The target is U6 snRNA-associated Sm-like protein LSm8.

Target sequence: MSLADFVEQKVQVITNDGRVVLGLLRGFDHTTNLILSDSVERIISLDQDTETIPLGVYLLRGENVAIVGLVNESLDADIDWEKIRGESIPDILH

Starting binder sequence: SKEYATLIIPLPKKKGESIEEVLKKNKDLIKEEIREALKFLKSFGLKGIPVSIVPYERKGYVYVQVTIPIWPINQ

Backbone model:
Amino acid sequence: MSLADFVEQKVQVITNDGRVVLGLLRGFDHTTNLILSDSVERIISLDQDTETIPLGVYLLRGENVAIVGLVNESLDADIDWEKIRGESIPDILH
Amino acid sequence: SKEYATLIIPLPKKKGESIEEVLKKNKDLIKEEIREALKFLKSFGLKGIPVSIVPYERKGYVYVQVTIPIWPINQ
Repeated sequence: MSLADFVEQKVQVITNDGRVVLGLLRGFDHTTNLILSDSVERIISLDQDTETIPLGVYLLRGENVAIVGLVNESLDADIDWEKIRGESIPDILH
Repeated sequence: SKEYATLIIPLPKKKGESIEEVLKKNKDLIKEEIREALKFLKSFGLKGIPVSIVPYERKGYVYVQVTIPIWPINQ
């Protein structure tokens, strides 16, 4: 699957520094720079509910993109993100 | 009102470094990242002017958040 197949769809992006960003993929270029709209960052931790930080139109530099995946809108809507904990244990300091 | 784009530049922070030290040693990288972001916006027909640059620290990184008002090039 290429990024072109993901344009105008909701994606989850994992960055090389471990951030989780969701948004509508509006476009990309040959170096995998992304422009997302209606975007949020999700901050997952062991000792707090997941935080959601709005980013609006978000410019993500391709050098920081690790993984891009489509979001299943119906499954995502069923998840109570504010109650998710422990999923990011590898991203939490041990 | 105008739309804004957000750019976030992650800068690794070594143990014992201050935010100011990380910013100073990465000054040219920050400028280049902003320049590249404006070029990327232009390829989508958008003009942008960075209006704020705010550093903050999280999980071993200094993040530089840049806020960029955007509008169509044909203004």

All structures and outcomes here come from computer prediction rather than measurement, and real binding may differ.

How do the binder replacements Y4→L, T6→W and F44→L together change binding to the target?

Prediction: They erode it, so the starting binder remains the baseline, the best design so far. In the binder's first strand, position 4 only grazes target V57 either way. W6 keeps the backbone hydrogen bonds to target V57 and L59 but loses the bond T6 makes to the backbone of L55. In the first helix, F44 lies against target G27, F28 and I35, while the smaller leucine reaches only I35. Either loss could contribute.

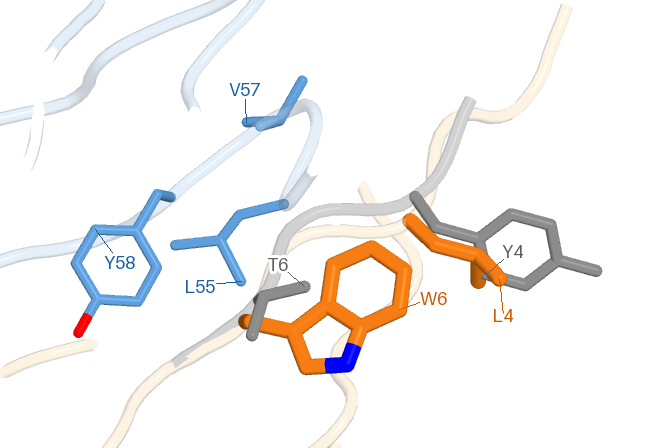
T6→W and Y4→L near target L55, V57 and Y58, with old side chains gray, new ones orange and target residues blue. These views use one predicted model apiece and draw its polar contacts as dashes; the text counts only contacts that most of the models share.

Suppose F44→Y alone were introduced into the binder. What would happen to its binding?

Prediction: It would probably weaken, and the baseline stays. Tyrosine still rests against target G27 and I35, but trades close packing with F28 for a hydrogen bond to that residue's backbone. The bond may not repay the cost of bringing a hydroxyl group out of water.

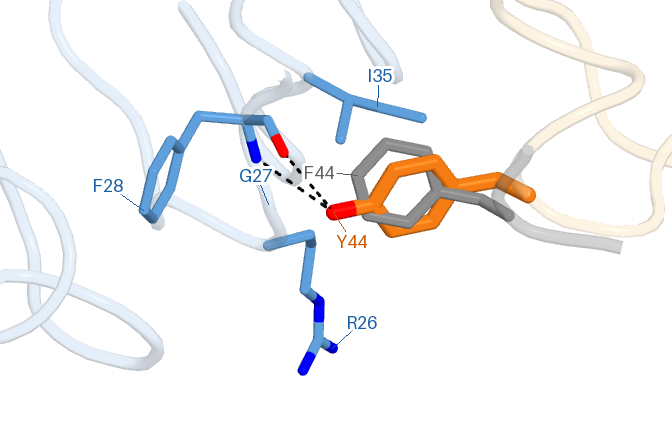
F44→Y beside target R26, G27, F28 and I35.

Which direction does binding move with F44→R?

Prediction: Nowhere; it stays about flat, and F44 is kept. Arginine gives up the ring's contacts with target G27, F28 and I35 and hydrogen-bonds to the backbone of target R26. In this setting, a polar contact seems able to stand in for aromatic packing.

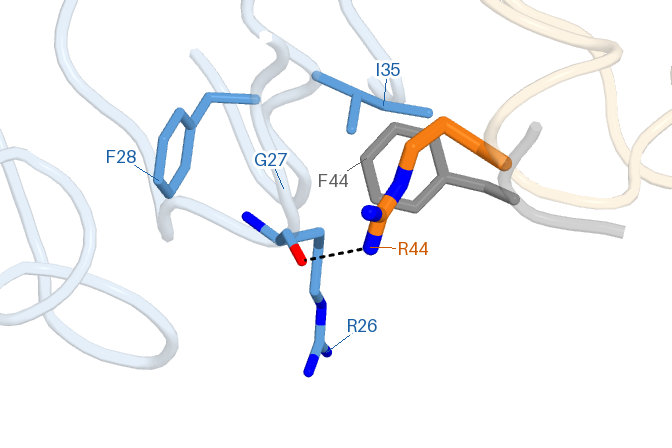
F44→R with target R26, G27, F28 and I35.

Hypothetically, would A37→Y make this binder worse at binding the target or better?

Prediction: Much worse, so this candidate is dropped. A37, in the first helix, just brushes target L59, and with tyrosine there the binder can no longer be placed reliably on the target. A large ring probably does not fit where a methyl group sits.

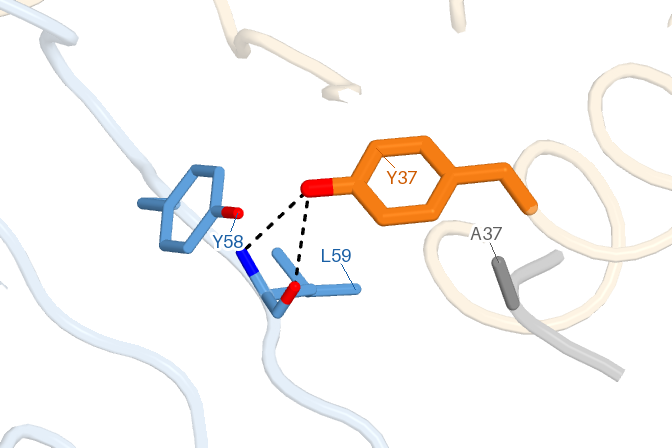
A37→Y near target Y58 and L59.

How does V54→R rate: does it help, hurt or stay neutral?

Prediction: It helps, and this candidate becomes the baseline. Position 54 is in the binder's second strand, and neither valine nor arginine keeps a consistent contact with the target. The contacts do not explain the gain, though an effect on the binder's own fold or charge is possible.

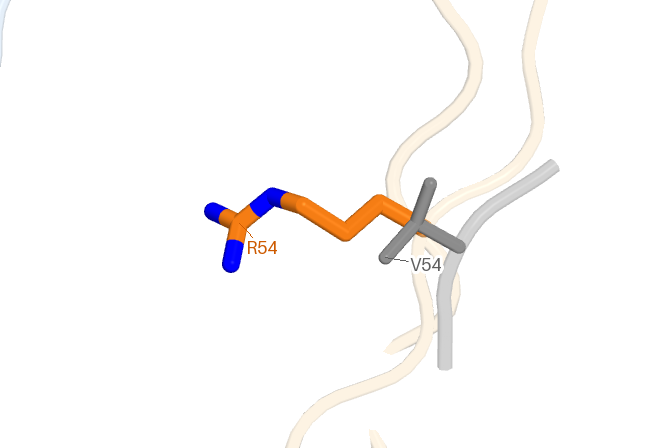
V54→R, with no target residue close enough to be drawn.

Do P10→A, E36→K and Y56→R together compromise recognition of the target?

Prediction: Yes, severely, and none is kept. In the first strand, P10 touches target D17 and N64, whereas alanine reaches only D17. K36 still lies against target R61 but now sets one positive charge beside another, a plausible penalty. R56 loses tyrosine's faint contact with target E41. Binder E3 also stops packing against target V57, and binder Y63 against D17, so the losses extend beyond the replaced positions.

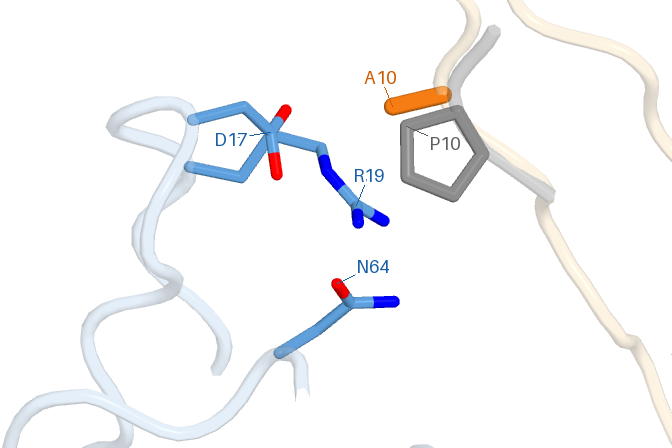
P10→A beside target D17, R19 and N64.

Briefly, how do E3→D, E33→Q and L41→I change binding?

Prediction: They erode it, leaving the baseline in place. The shorter D3 loses contact with target V57. In the first helix, E33 forms a salt bridge with target R61 while sitting near the negative E63; glutamine hydrogen-bonds to E63 but gives up the bridge. I41 touches target L59 as leucine does, and binder L7 gains contact there too. The lost contacts may outweigh the new ones, but no single replacement can be blamed.

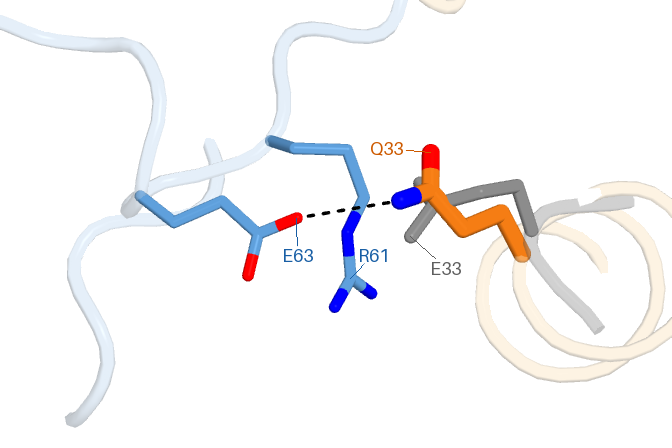
E33→Q with target R61 and E63.

Suppose P10→G, E33→F and Y63→K were introduced together. What would happen to binding?

Prediction: It would probably weaken drastically, so the baseline stands. No dependable binding arrangement emerges. In the baseline, P10 meets target D17 and N64, E33 pairs with target R61, and Y63, in the third strand, hydrogen-bonds to target D17 and lies against R19. This candidate removes a rigid proline, a negative charge and an aromatic ring at once, and their effects cannot be separated.

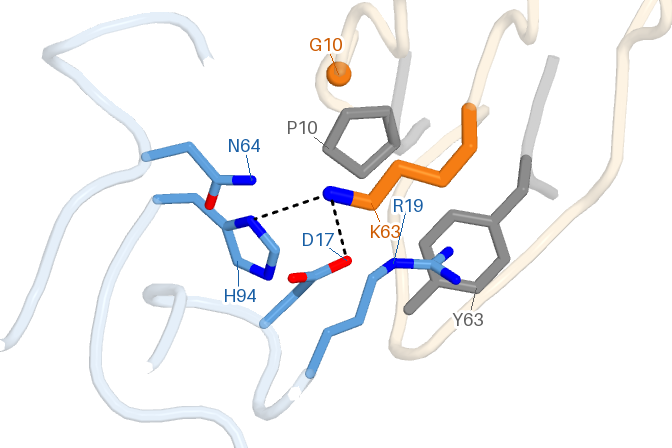
Y63→K and P10→G near target D17, R19, N64 and H94.

Which way does binding move with L41→M, F44→S and I68→V?

Prediction: Downward, and the candidate is set aside. M41 preserves the contact with target L59, while V68 loses isoleucine's slight touch on it. The clearest change is at binder position 44, where serine only skims target I35 and leaves G27 and F28. It may be too short to replace the ring's contacts.

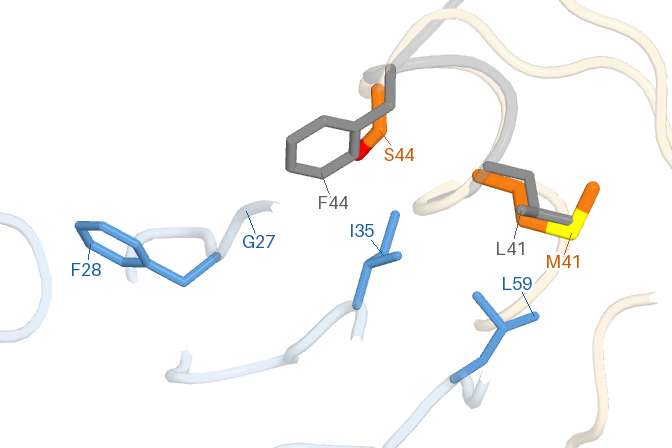
F44→S and L41→M with target G27, F28, I35 and L59.

Would T6→L make the binder worse at binding the target or better?

Prediction: Worse, so the baseline keeps T6. The backbone hydrogen bonds to target V57 and L59 survive, as they do not use the side chain. Leucine rests against target L55 but cannot hydrogen-bond to its backbone as threonine does, and the contact with target Y58 goes. Binder F44 also loses touch with target F28. The new hydrophobic contact apparently falls short of covering these losses.

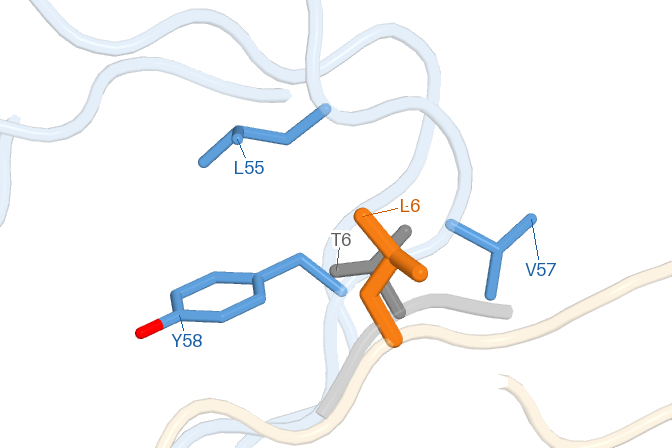
T6→L beside target L55, V57 and Y58.

Is the combination of T6→L, F44→Q and P69→K helpful, harmful or neutral?

Prediction: Helpful, and all three join R54 in the new baseline. L6 again trades the bond to target L55 and the contact with Y58 for packing against L55. Q44 stays against target G27 and hydrogen-bonds to the backbone of F28, letting go of I35. Position 69, in the third strand, has no lasting target contact with either residue.

Because T6→L alone is predicted to hurt, the gain probably comes from the other replacements or from the combination. The new bond to F28 is not a sufficient explanation, since Y44 makes one too.

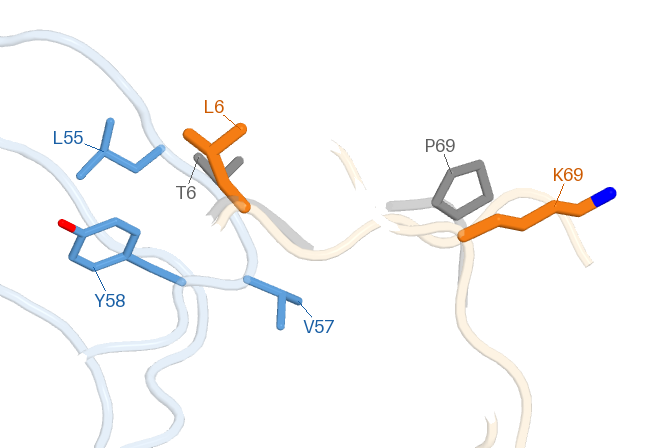
T6→L and P69→K, shown with target L55, V57 and Y58.

Does Y63→D compromise recognition of the target?

Prediction: No, recognition is essentially unaffected, and Y63 stays. Aspartate loses tyrosine's hydrogen bond to target D17 and brings a negative charge near it, but forms a salt bridge with target R19. Binder R58 switches its salt bridge from target E41 to D17, and binder I8 gains contact with R19. Binder P10 and K59 lose target N64 and S88, respectively. The gains and losses seem to cancel.

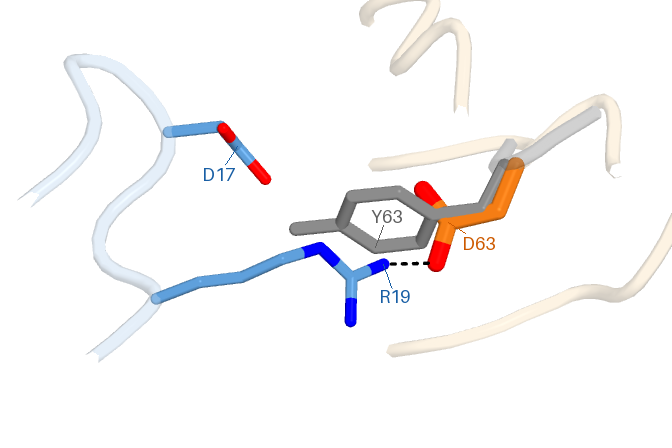
Y63→D with target D17 and R19.

In short, how does Q44→R change binding?

Prediction: It erodes binding sharply, so Q44 is retained. Glutamine's packing against target G27 and its bond to the F28 backbone give way to glancing contacts with R26, G27, F28 and I35. Arginine is predicted to be neutral in the starting binder, where it bonds to the R26 backbone. Here it lacks that bond and faces a different baseline, so its value appears to depend on context.

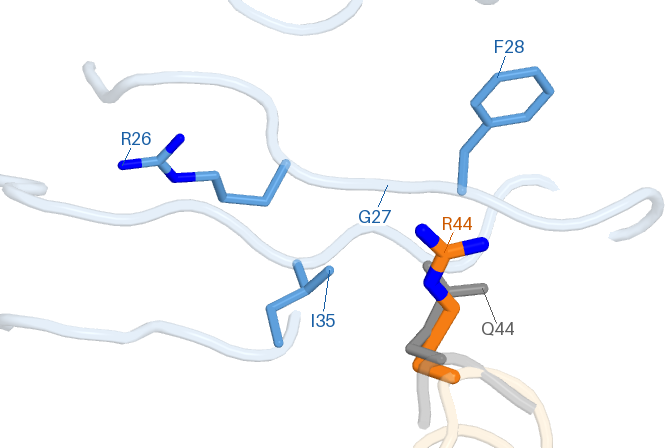
Q44→R beside target R26, G27, F28 and I35.

Suppose the binder carried E3→M, A5→Q and Y63→W. What would happen to its binding?

Prediction: It would likely weaken a great deal, and the baseline is unchanged. The binder's position on the target becomes uncertain. In the baseline, E3 touches target V57, A5 nestles against V57 and L59, and Y63 engages D17 and R19. A longer, polar glutamine could crowd the first strand where it meets the target, although methionine or the bulky tryptophan could also be responsible.

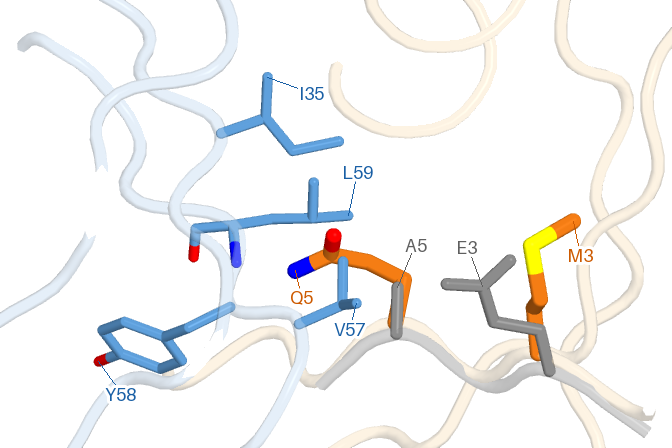
A5→Q and E3→M, laid onto the earlier design's pose, with target I35, V57, Y58 and L59.

Which direction does binding take with Y4→R, E33→K and Q44→F?

Prediction: Steeply downward, so none carries forward. This candidate has no trustworthy placement from which to read new contacts. Y4 only brushes target V57 in the baseline, and F44 restores a residue the starting binder accommodates, at the cost of glutamine's bond to target F28. The charge reversal at 33, facing the positive target R61, is a reasonable suspect, but it is not tested alone.

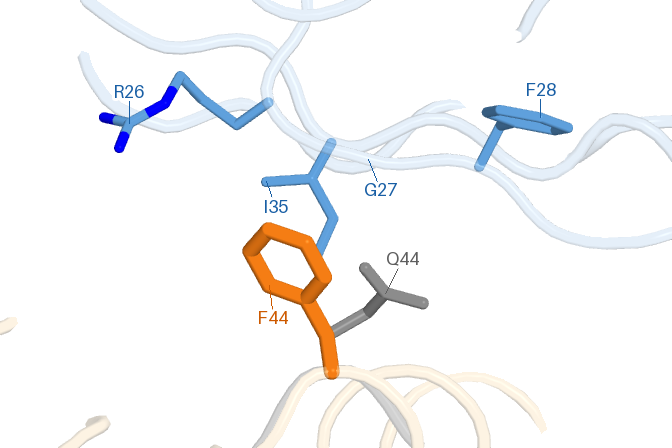
Q44→F with target R26, G27, F28 and I35.

Hypothetically, would L7→Q, L41→W and K59→I leave binding worse or better?

Prediction: Far worse, and the baseline holds. Again the complex cannot be modelled with confidence. In the baseline, L7 lightly touches target L59 and R61, L41 sits against target L59, and the loop residue K59 hydrogen-bonds to target S88. Glutamine adds polarity to a hydrophobic spot, tryptophan adds bulk, and isoleucine's side chain cannot hydrogen-bond. Any of these might matter.

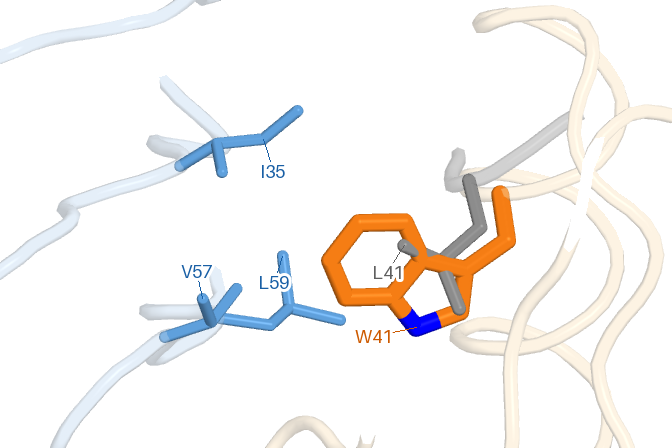
L41→W near target I35, V57 and L59.

How would Y63→H rate: helpful, harmful or neutral?

Prediction: Roughly neutral, so tyrosine remains. Histidine keeps a ring against target D17 and moves the hydrogen bond from D17 to R19. Binder I8 and Y56 also pick up contacts with R19, while binder F40 loses target L59. As with aspartate, the oppositely charged D17 and R19 seem to accept more than one polar partner.

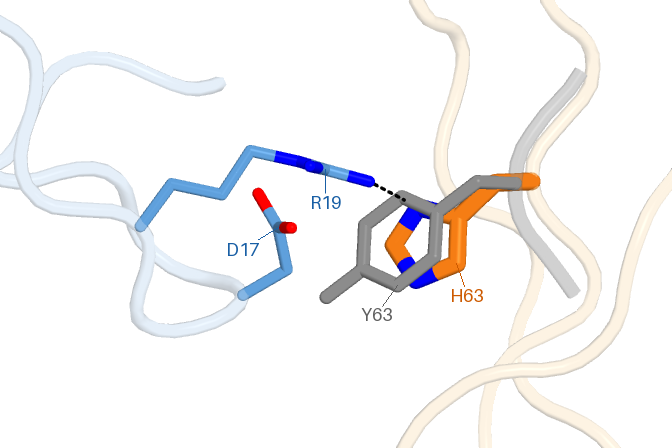
Y63→H beside target D17 and R19.

Does K59→D compromise recognition of the target?

Prediction: Yes, heavily, and K59 is kept. Lysine hydrogen-bonds to target S88, whereas aspartate finds no stable partner. The binder settles differently on the target, with its P10 losing target N64 and its Y61 losing a hydrogen bond to target D91. The S88 bond also disappears with Y63→D at little predicted cost, so the charge reversal and the movement may matter more than that bond.

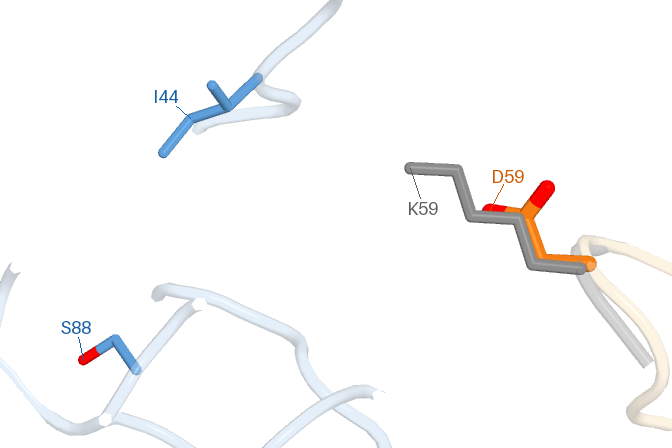
K59→D near target I44 and S88.

How do Q44→F, R58→K and Y63→V change binding?

Prediction: They erode it greatly, and the candidate is not adopted. F44 regains packing against target F28 and I35 but loses the backbone hydrogen bond. In the second strand, R58 forms a salt bridge with target E41 and leans on I43; lysine does neither and ends up near the positive target R19. V63 leaves target D17 and hardly reaches R19. Binder Y56 gains a bond to R19, while K59 loses its bond to target S88. The combined loss of polar contacts is a plausible cause.

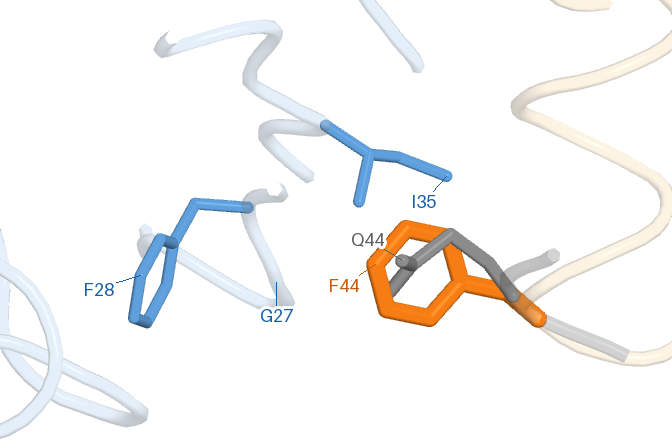
Q44→F with target G27, F28 and I35.

Which design comes out best overall?

Prediction: The baseline carrying T6→L, F44→Q, V54→R and P69→K. It is expected to bind far better than the starting binder, and its interface is modelled with confidence.

Final binder sequence: SKEYALLIIPLPKKKGESIEEVLKKNKDLIKEEIREALKFLKSQGLKGIPVSIRPYERKGYVYVQVTIKIWPINQ

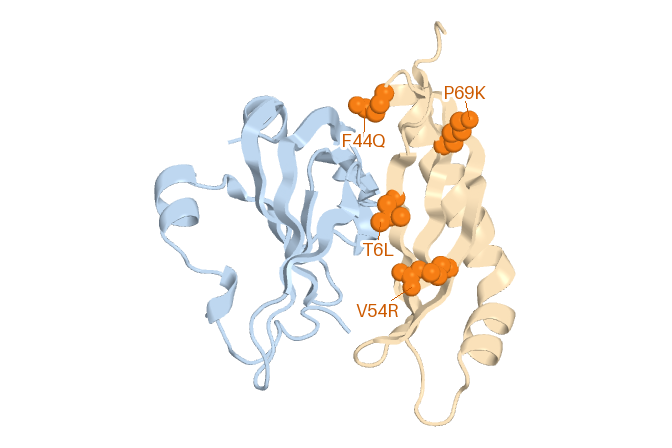
The whole final complex, with the target pale blue, the binder pale orange and side chains that differ from the start as orange spheres.

What does this target want from a binder?

The predictions favor a first strand that pairs with the backbone of target V57 and L59 through binder position 6, flanked by a small A5 and a hydrophobic I8. From the first helix, F40 covers target F28, D29, N33, L34, I35 and L59, though it is never varied. L41 adds hydrophobic contact with L59, and position 37 does best left small.

Around this core, the favored design places acidic E33 and E36 by target R61, R58 by E41, K59 by S88, P10 by D17 and N64, and Y61 by D17 and D91. Several of these are tested only in groups or not at all. Position 63 accepts tyrosine, histidine or aspartate against target D17 and R19. Glutamine at 44 is favored in company with L6 and K69, and R54 improves predicted binding without a steady target contact.

The predictions argue against tyrosine at 37 or 44, aspartate at 59, arginine in place of Q44, and leucine at 6 on its own. Less certainly, they also disfavor lysine facing target R61.